Editing a minibinder against a bacterial nucleotidyl transferase domain protein

The starting design is a 91-residue minibinder that lays its second and third helices against a bacterial polymerase nucleotidyl transferase domain-containing protein. Every structure and binding effect described here is computed, not measured.

Target sequence: MALSAHDTHLLRKYFAGKPVKRAYLFGSYARNTAVKGTSDIDILLELDYSKPIGMRFFSFQRELEDLLHNKVDVVTSDGISKYVLPYIEKDKILIYVATA

Starting design: SMEEYIRRFFKKLARMLPPEKKDLVKFMKNLFLEDYREGPEALREGAEELVYAVKRHLDLDPSVLDDFREFFSTVLPGDEERVERLIEALQ

Co-folded model of the target and the binder:
Amino acid sequence: MALSAHDTHLLRKYFAGKPVKRAYLFGSYARNTAVKGTSDIDILLELDYSKPIGMRFFSFQRELEDLLHNKVDVVTSDGISKYVLPYIEKDKILIYVATA
Amino acid sequence: SMEEYIRRFFKKLARMLPPEKKDLVKFMKNLFLEDYREGPEALREGAEELVYAVKRHLDLDPSVLDDFREFFSTVLPGDEERVERLIEALQ
Repeated sequence: MALSAHDTHLLRKYFAGKPVKRAYLFGSYARNTAVKGTSDIDILLELDYSKPIGMRFFSFQRELEDLLHNKVDVVTSDGISKYVLPYIEKDKILIYVATA
Repeated sequence: SMEEYIRRFFKKLARMLPPEKKDLVKFMKNLFLEDYREGPEALREGAEELVYAVKRHLDLDPSVLDDFREFFSTVLPGDEERVERLIEALQ
């Protein structure tokens, strides 16, 4: 299954005002192979490093899990394994772009 | 320096983990250093988030708890109650 329009809207609203340039969906929800209640929502972020970020980055995952009522995995290219990143780059779907 | 100490701790942690987790640990280090540089309040909050991030994303052998206790005691001097709470949360 794909991510719902409602959840996509919630994600876009959540990232507004955060130090995030872009957000991408990847994994089973990007491939339309997700199983509701079982599959994680996998999100790749491009952070806005012109702003301080700090360990608060890891709170995004908790907050998104509360918002979406689903397990969420939030990663960046800096934090994800270089062995995994090529597979993400192949599957990723842009879901949010910060307004300039 | 304290920054050099922090970098050494995260390097030690990365050596204990499989290759796919090493980039994540390096990222955690950089974010934790940002909190340290911002000041003591940010560092206290950063330590709380580090515990959450470690539990969520890293499979740690319980033997590392002493390393974390030493680390938190060093970067949060005189805050023994917080250090004990952090270690309890990490378990």

The interface centres on M55 and F58, hydrophobic residues on a target helix. Binder L31, F32 and L50 gather around M55, while L24, M28, Y52, A53 and H57 help cover F58. Nearby, binder E34 and D35 hydrogen-bond to the target backbone from I53 to M55. Salt bridges join binder E49 to target R62 and binder R56 to target E65. Each variant edits the binder and is compared with the working design, the best one so far.

Q: What does P19->E/E38->R do at opposite ends of helix 2?

A: Predicted affinity rises, and this becomes the working design. Binder E19 rests against target Y83, which the proline only grazed. R38 reaches target P52, where the glutamate had no stable partner, and binder E34 gains packing against target P52 and I53. Either edit, or both, could be responsible.

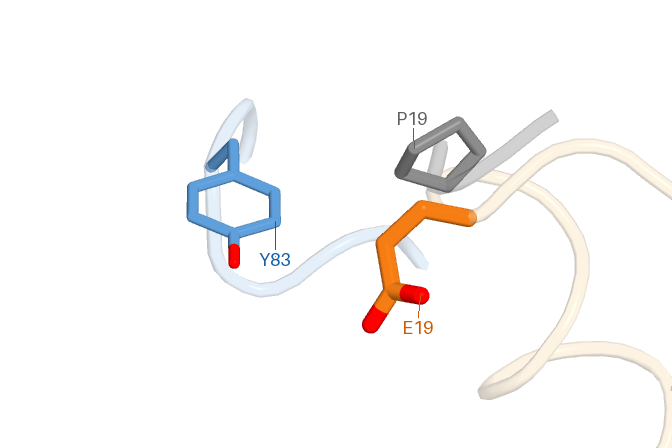
P19->E beside target Y83, with the old side chain in gray, the new one in orange and the target in blue. Throughout, dashed lines are the polar contacts of just the one model drawn; the description keeps to bonds found in a majority of the models.

Q: What about K22->L, also in helix 2?

A: The edit is predicted to be tolerated, with no gain, and is not kept. Neither lysine nor leucine makes lasting contact with the target, which probably explains why removing the charge matters so little.

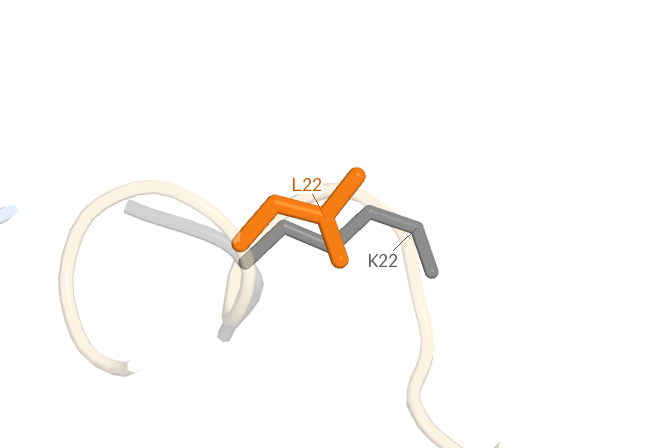
K22->L, with no target residue near enough to draw.

Q: How does F27->M fare in the middle of helix 2?

A: Predicted affinity holds level, so the working design keeps F27. The ring touches target L47, F57, F58, T76, D78 and G79, whereas methionine retains only F57 and T76. Binder D23, L24 and L31 also lose contacts. The structure does not explain why these losses cost so little.

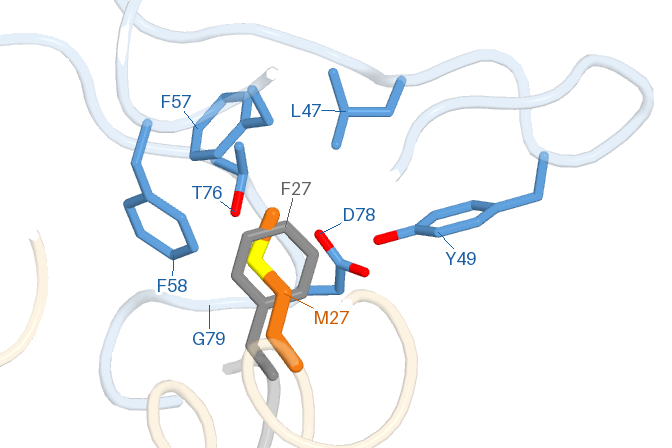
F27->M among target L47, F57, F58, T76, D78 and G79.

Q: What happens with D23->P, early in helix 2?

A: It is expected to help, and it joins the working design. Aspartate's hydrogen bond to the backbone of target K82 gives way to proline packing against target I80. Farther off, binder E34 settles against target G54, and binder R56 hydrogen-bonds to the backbone of target V72. A compact, rigid residue may seat the helix better against the loop around target I80.

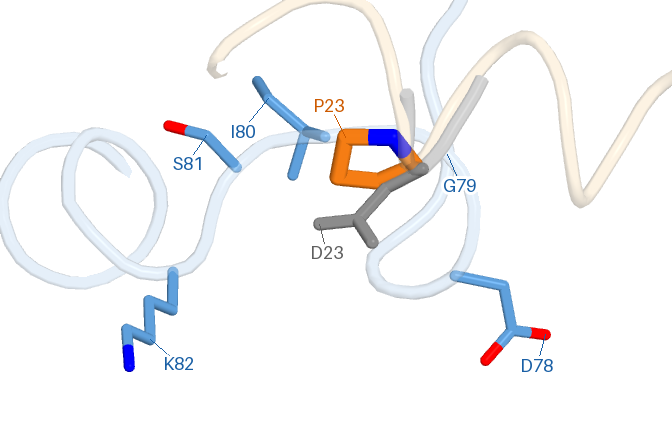
D23->P beside the target stretch from D78 to K82.

Q: What does reversing a charge in helix 3 with E48->R do?

A: Predicted binding is essentially unchanged, and E48 stays. Neither side chain engages the target steadily. The newly gained contacts with target G54 and V72 disappear, which suggests they contribute little.

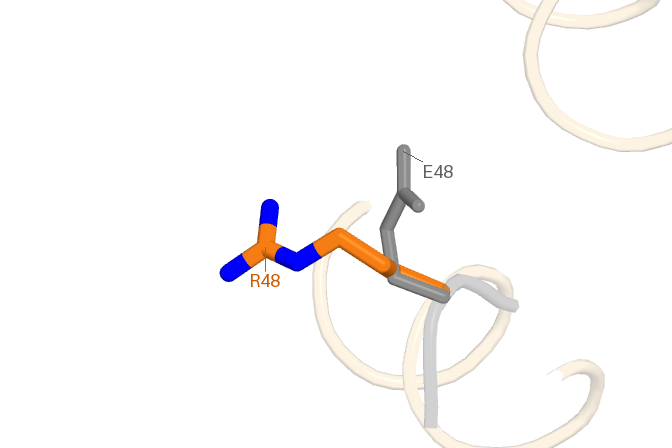
E48->R, with no target residue close enough to show.

Q: And E49->A, one position along?

A: Predicted affinity falls, so the edit is dropped. Alanine still touches target M55 but cannot form the salt bridge with target R62, and binder L24 loses its backbone hydrogen bond to target G79. The likely problem is that so small a side chain offers nothing to replace the lost interaction.

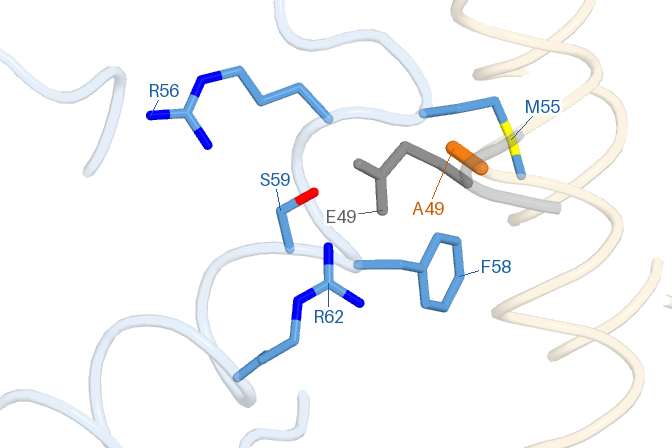
E49->A near target M55, F58 and R62.

Q: How does L24->A/E49->Q, an edit in each contacting helix, compare?

A: The pair is expected to hurt and is set aside. Leucine lay against target F58 and G79 and shared a backbone hydrogen bond with G79, while alanine merely brushes that glycine. Glutamine keeps the contact with target M55 but lacks the charge for a salt bridge to R62. Both losses are plausible causes.

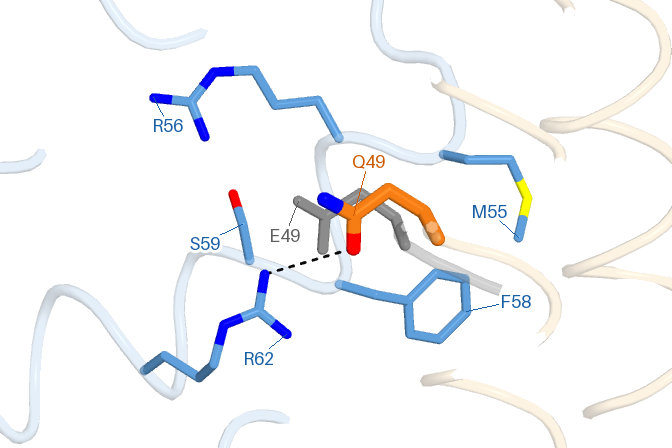
E49->Q near target M55, F58 and R62.

Q: What comes of R38->E/E49->D?

A: This variant is predicted to be damaging, and the working design stands. Binder position 38 loses its light touch on target P52 and I53, and binder E34 no longer packs along that loop. D49 keeps both the packing against target M55 and the salt bridge to R62, so preserving that charge pair does not by itself protect the variant.

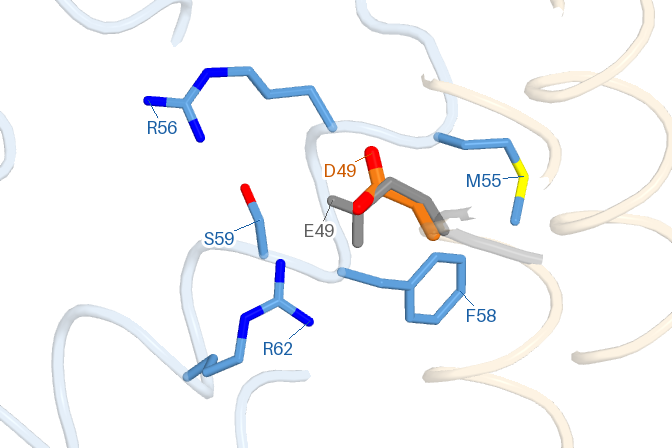
E49->D with target M55, S59 and R62.

Q: What is the effect of E20->G/Y52->F?

A: Predicted affinity barely moves, and neither edit is kept. Binder position 20 only skims target S81 as either residue. In helix 3, tyrosine leaned on target F58 and R62, whereas phenylalanine just grazes R62. The hydrogen bond from binder R56 to target V72 also goes. These contacts appear to be dispensable here.

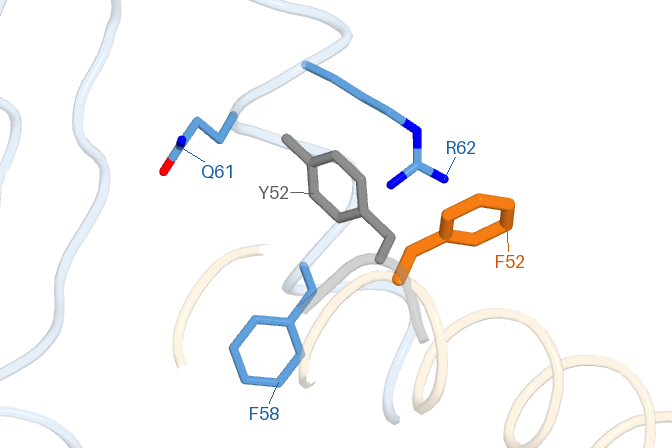
Y52->F beside target F58, Q61 and R62.

Q: What does F27->M do now that the binder carries P23?

A: This time it is predicted to be advantageous, and M27 enters the working design. As before, methionine gives up the ring's broad contacts and touches target F57 and T76. The backgrounds differ only at binder position 23, about a helical turn away, so the flexible side chain may fit better beside proline. The contacts alone do not account for the gain.

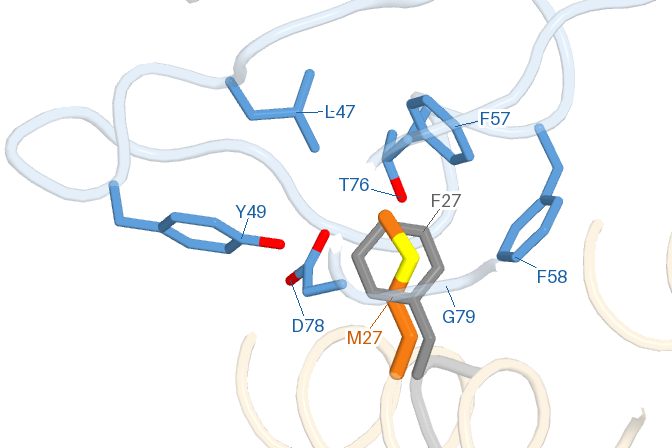
F27->M with target L47, F57, F58 and T76.

Q: What if both positions change, with P23->K/M27->F?

A: Predicted affinity falls, so P23 and M27 remain. Proline, by now resting on target G79, is replaced by a lysine that touches target D78 and hydrogen-bonds to the backbone of S77 and I80. Phenylalanine reaches target L47, F57, F58 and D78, but binder L24 loses its backbone bond to G79. A busier interface need not be a more favorable one.

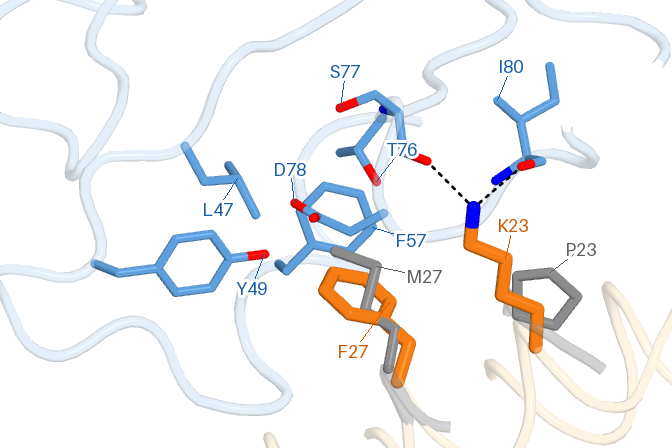
P23->K/M27->F among target L47, F57, S77, D78 and I80.

Q: How does F32->I/E34->I fare, later in helix 2?

A: It is predicted to be severely damaging and is discarded. I32 still meets target M55, as phenylalanine did. I34 touches target G54 but loses glutamate's packing against P52 and I53 and its hydrogen bonds to the I53 and G54 backbone. A hydrocarbon side chain cannot satisfy backbone amides, making this a likely cause, though I32 may share the blame.

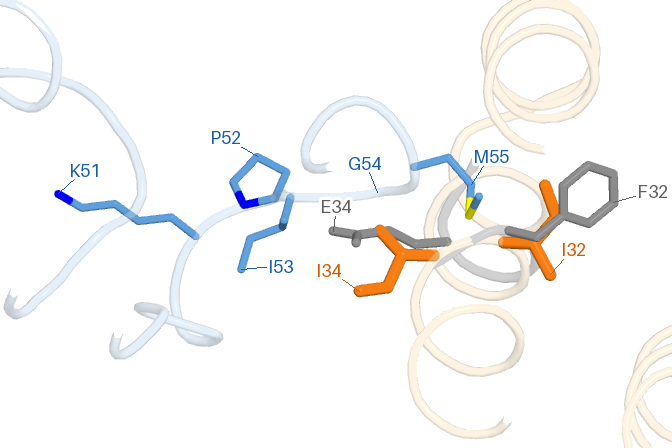
F32->I/E34->I along the target stretch from K51 to M55.

Q: What does swapping an acid for its amide, D35->N, do in helix 2?

A: The swap is expected to hurt, and D35 stays. Asparagine still touches target M55 and bonds to its backbone, but loses the contact with target G54. A negative charge may be preferred here, since the start of a helix, where M55 sits, carries a partial positive charge.

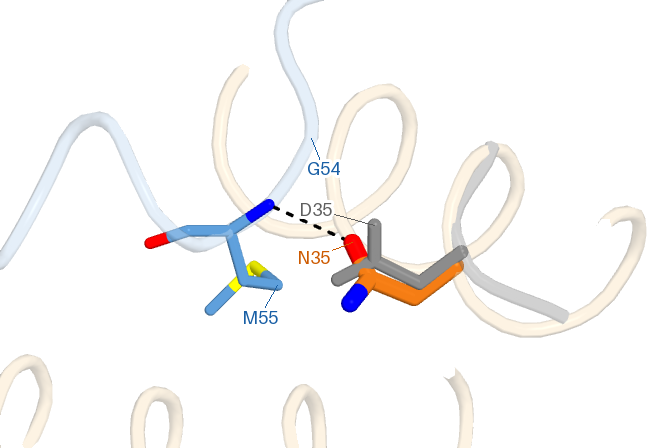
D35->N next to target G54 and M55.

Q: And the combination D35->N/E49->R?

A: Predicted affinity falls sharply, and the variant is dropped. It cannot be placed reliably on the target, so its contacts are unknown. Because D35->N alone is less harmful, R49 probably adds to the damage, perhaps by facing target R62 with a like charge where glutamate made a salt bridge.

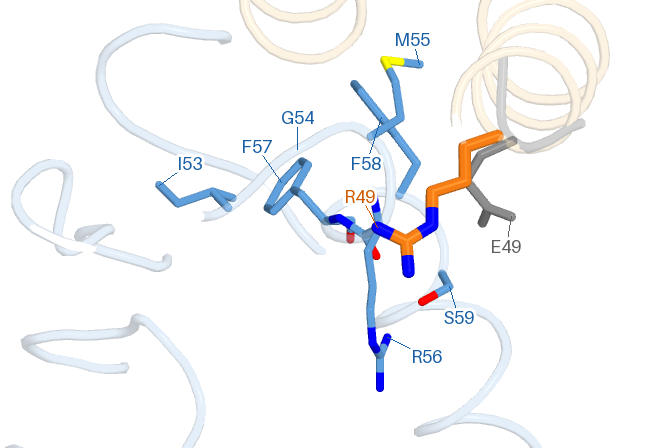
E49->R near target M55, R56, F58 and S59, with the variant laid onto the earlier design's pose.

Q: What follows from A53->I in helix 3?

A: The edit is predicted to be damaging and is not kept. Both side chains touch target F58, but with isoleucine, binder H57 loses its contact with that ring while binder L31 gains one. The branched side chain may crowd a spot that alanine fits neatly.

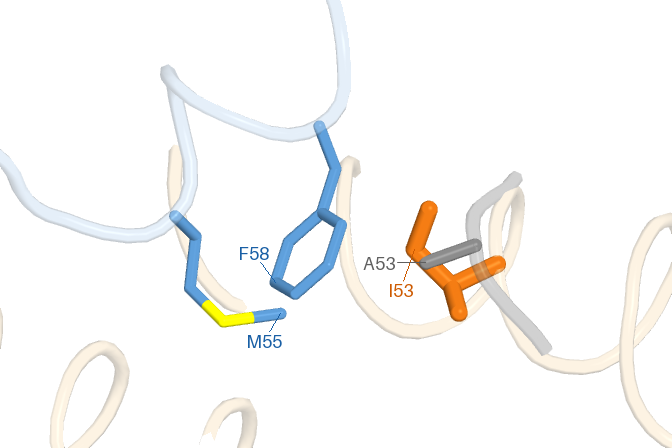
Binder A53->I beside target M55 and F58.

Q: What does R38->E do on its own?

A: It is predicted to be tolerated, without benefit, so R38 remains. Arginine's faint contacts with target P52, I53 and G54 vanish, as does the packing of binder E34 against P52. This hints that the shorter D49 caused the earlier loss with R38->E/E49->D, although the background has since changed.

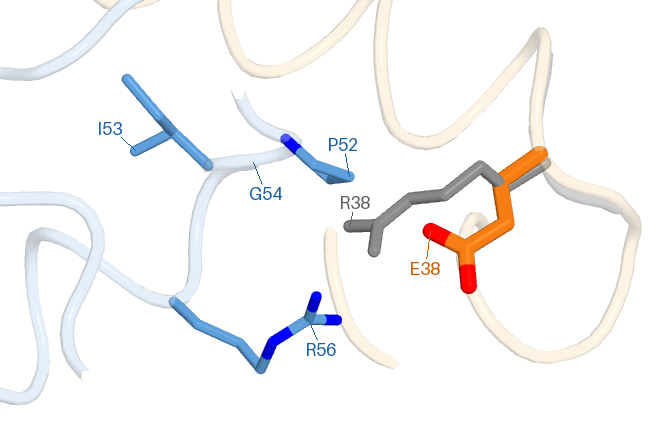
R38->E near target P52, I53, G54 and R56.

Q: How does an aromatic residue fare with E49->F?

A: Predicted affinity stays about level, and the working design keeps E49. Phenylalanine gives up the salt bridge to target R62 but holds on to target M55 and adds packing against target R56 and S59. That extra surface seems to compensate in a way alanine could not.

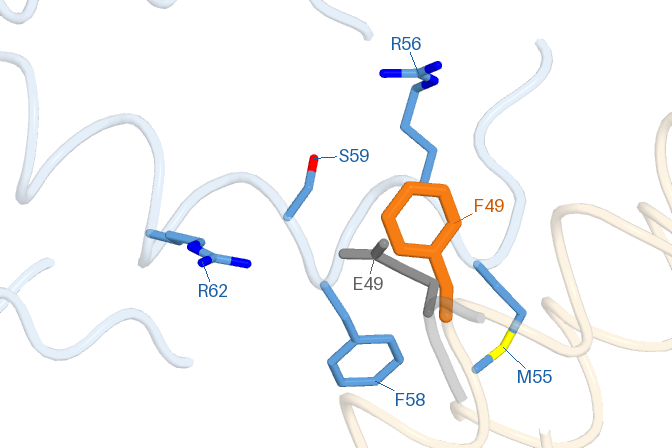
E49->F among target M55, R56, S59 and R62.

Q: What is the result of L31->I/E34->I in helix 2?

A: The pair is expected to hurt badly and is rejected. No trustworthy bound arrangement emerges, so only the old contacts can guide us. Binder L31 lay against target I53, G54, M55 and F57, and binder E34 bonded to the adjoining backbone. Both variants containing E34->I suffer large predicted losses, but neither isolates that edit.

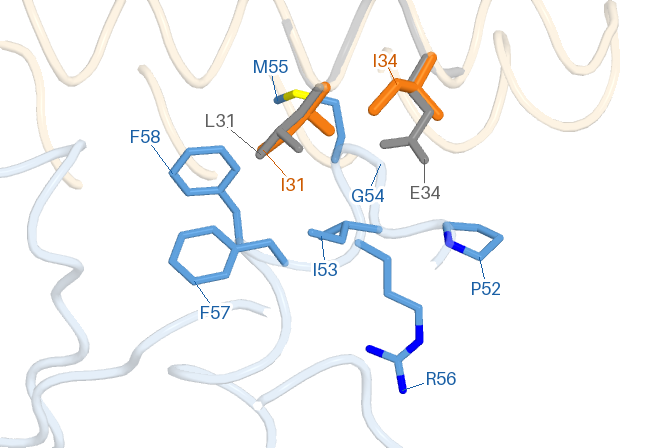
L31->I/E34->I near target P52 through F58, with the variant laid onto the earlier design's pose.

The best design overall carries P19->E/D23->P/F27->M/E38->R. Its predicted binding is far better than that of the starting design, and its interface is modelled with confidence.

Final design: SMEEYIRRFFKKLARMLPEEKKPLVKMMKNLFLEDYRRGPEALREGAEELVYAVKRHLDLDPSVLDDFREFFSTVLPGDEERVERLIEALQ

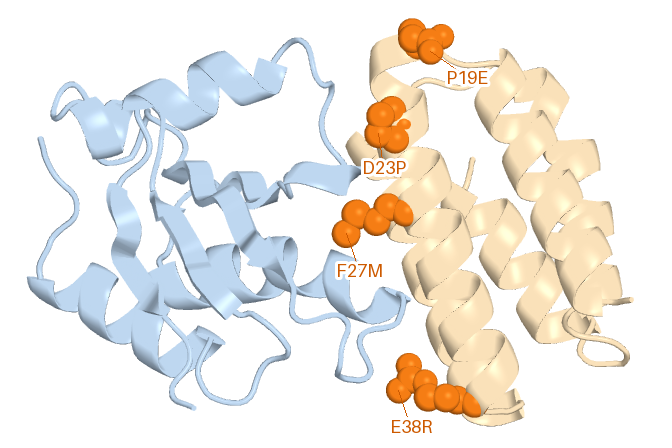
The final complex, with the target in pale blue, the binder in pale orange and side chains that differ from the start as orange spheres.

For this target, the predictions favor a hydrophobic face around target M55, F57 and F58, supplied by binder L24, M28, L31, F32 and L50, with a small alanine at binder position 53. They also favor proline at binder position 23 together with methionine at 27, near target G79 and T76. Acidic side chains at binder positions 34 and 35 appear to suit the target backbone from I53 to M55. Binder position 49 does best with either a glutamate that reaches target R62 or a phenylalanine that packs along the target helix.

Binder positions 22 and 48, away from the contact surface, accept the edits tried, as does the peripheral position 38. The predictions argue against isoleucine at binder position 53, asparagine at 35 and alanine at 49. With less certainty, because the edits come in pairs, they also discourage arginine or aspartate at 49, trimming L24, and replacing E34 with a side chain that cannot hydrogen-bond to the target backbone.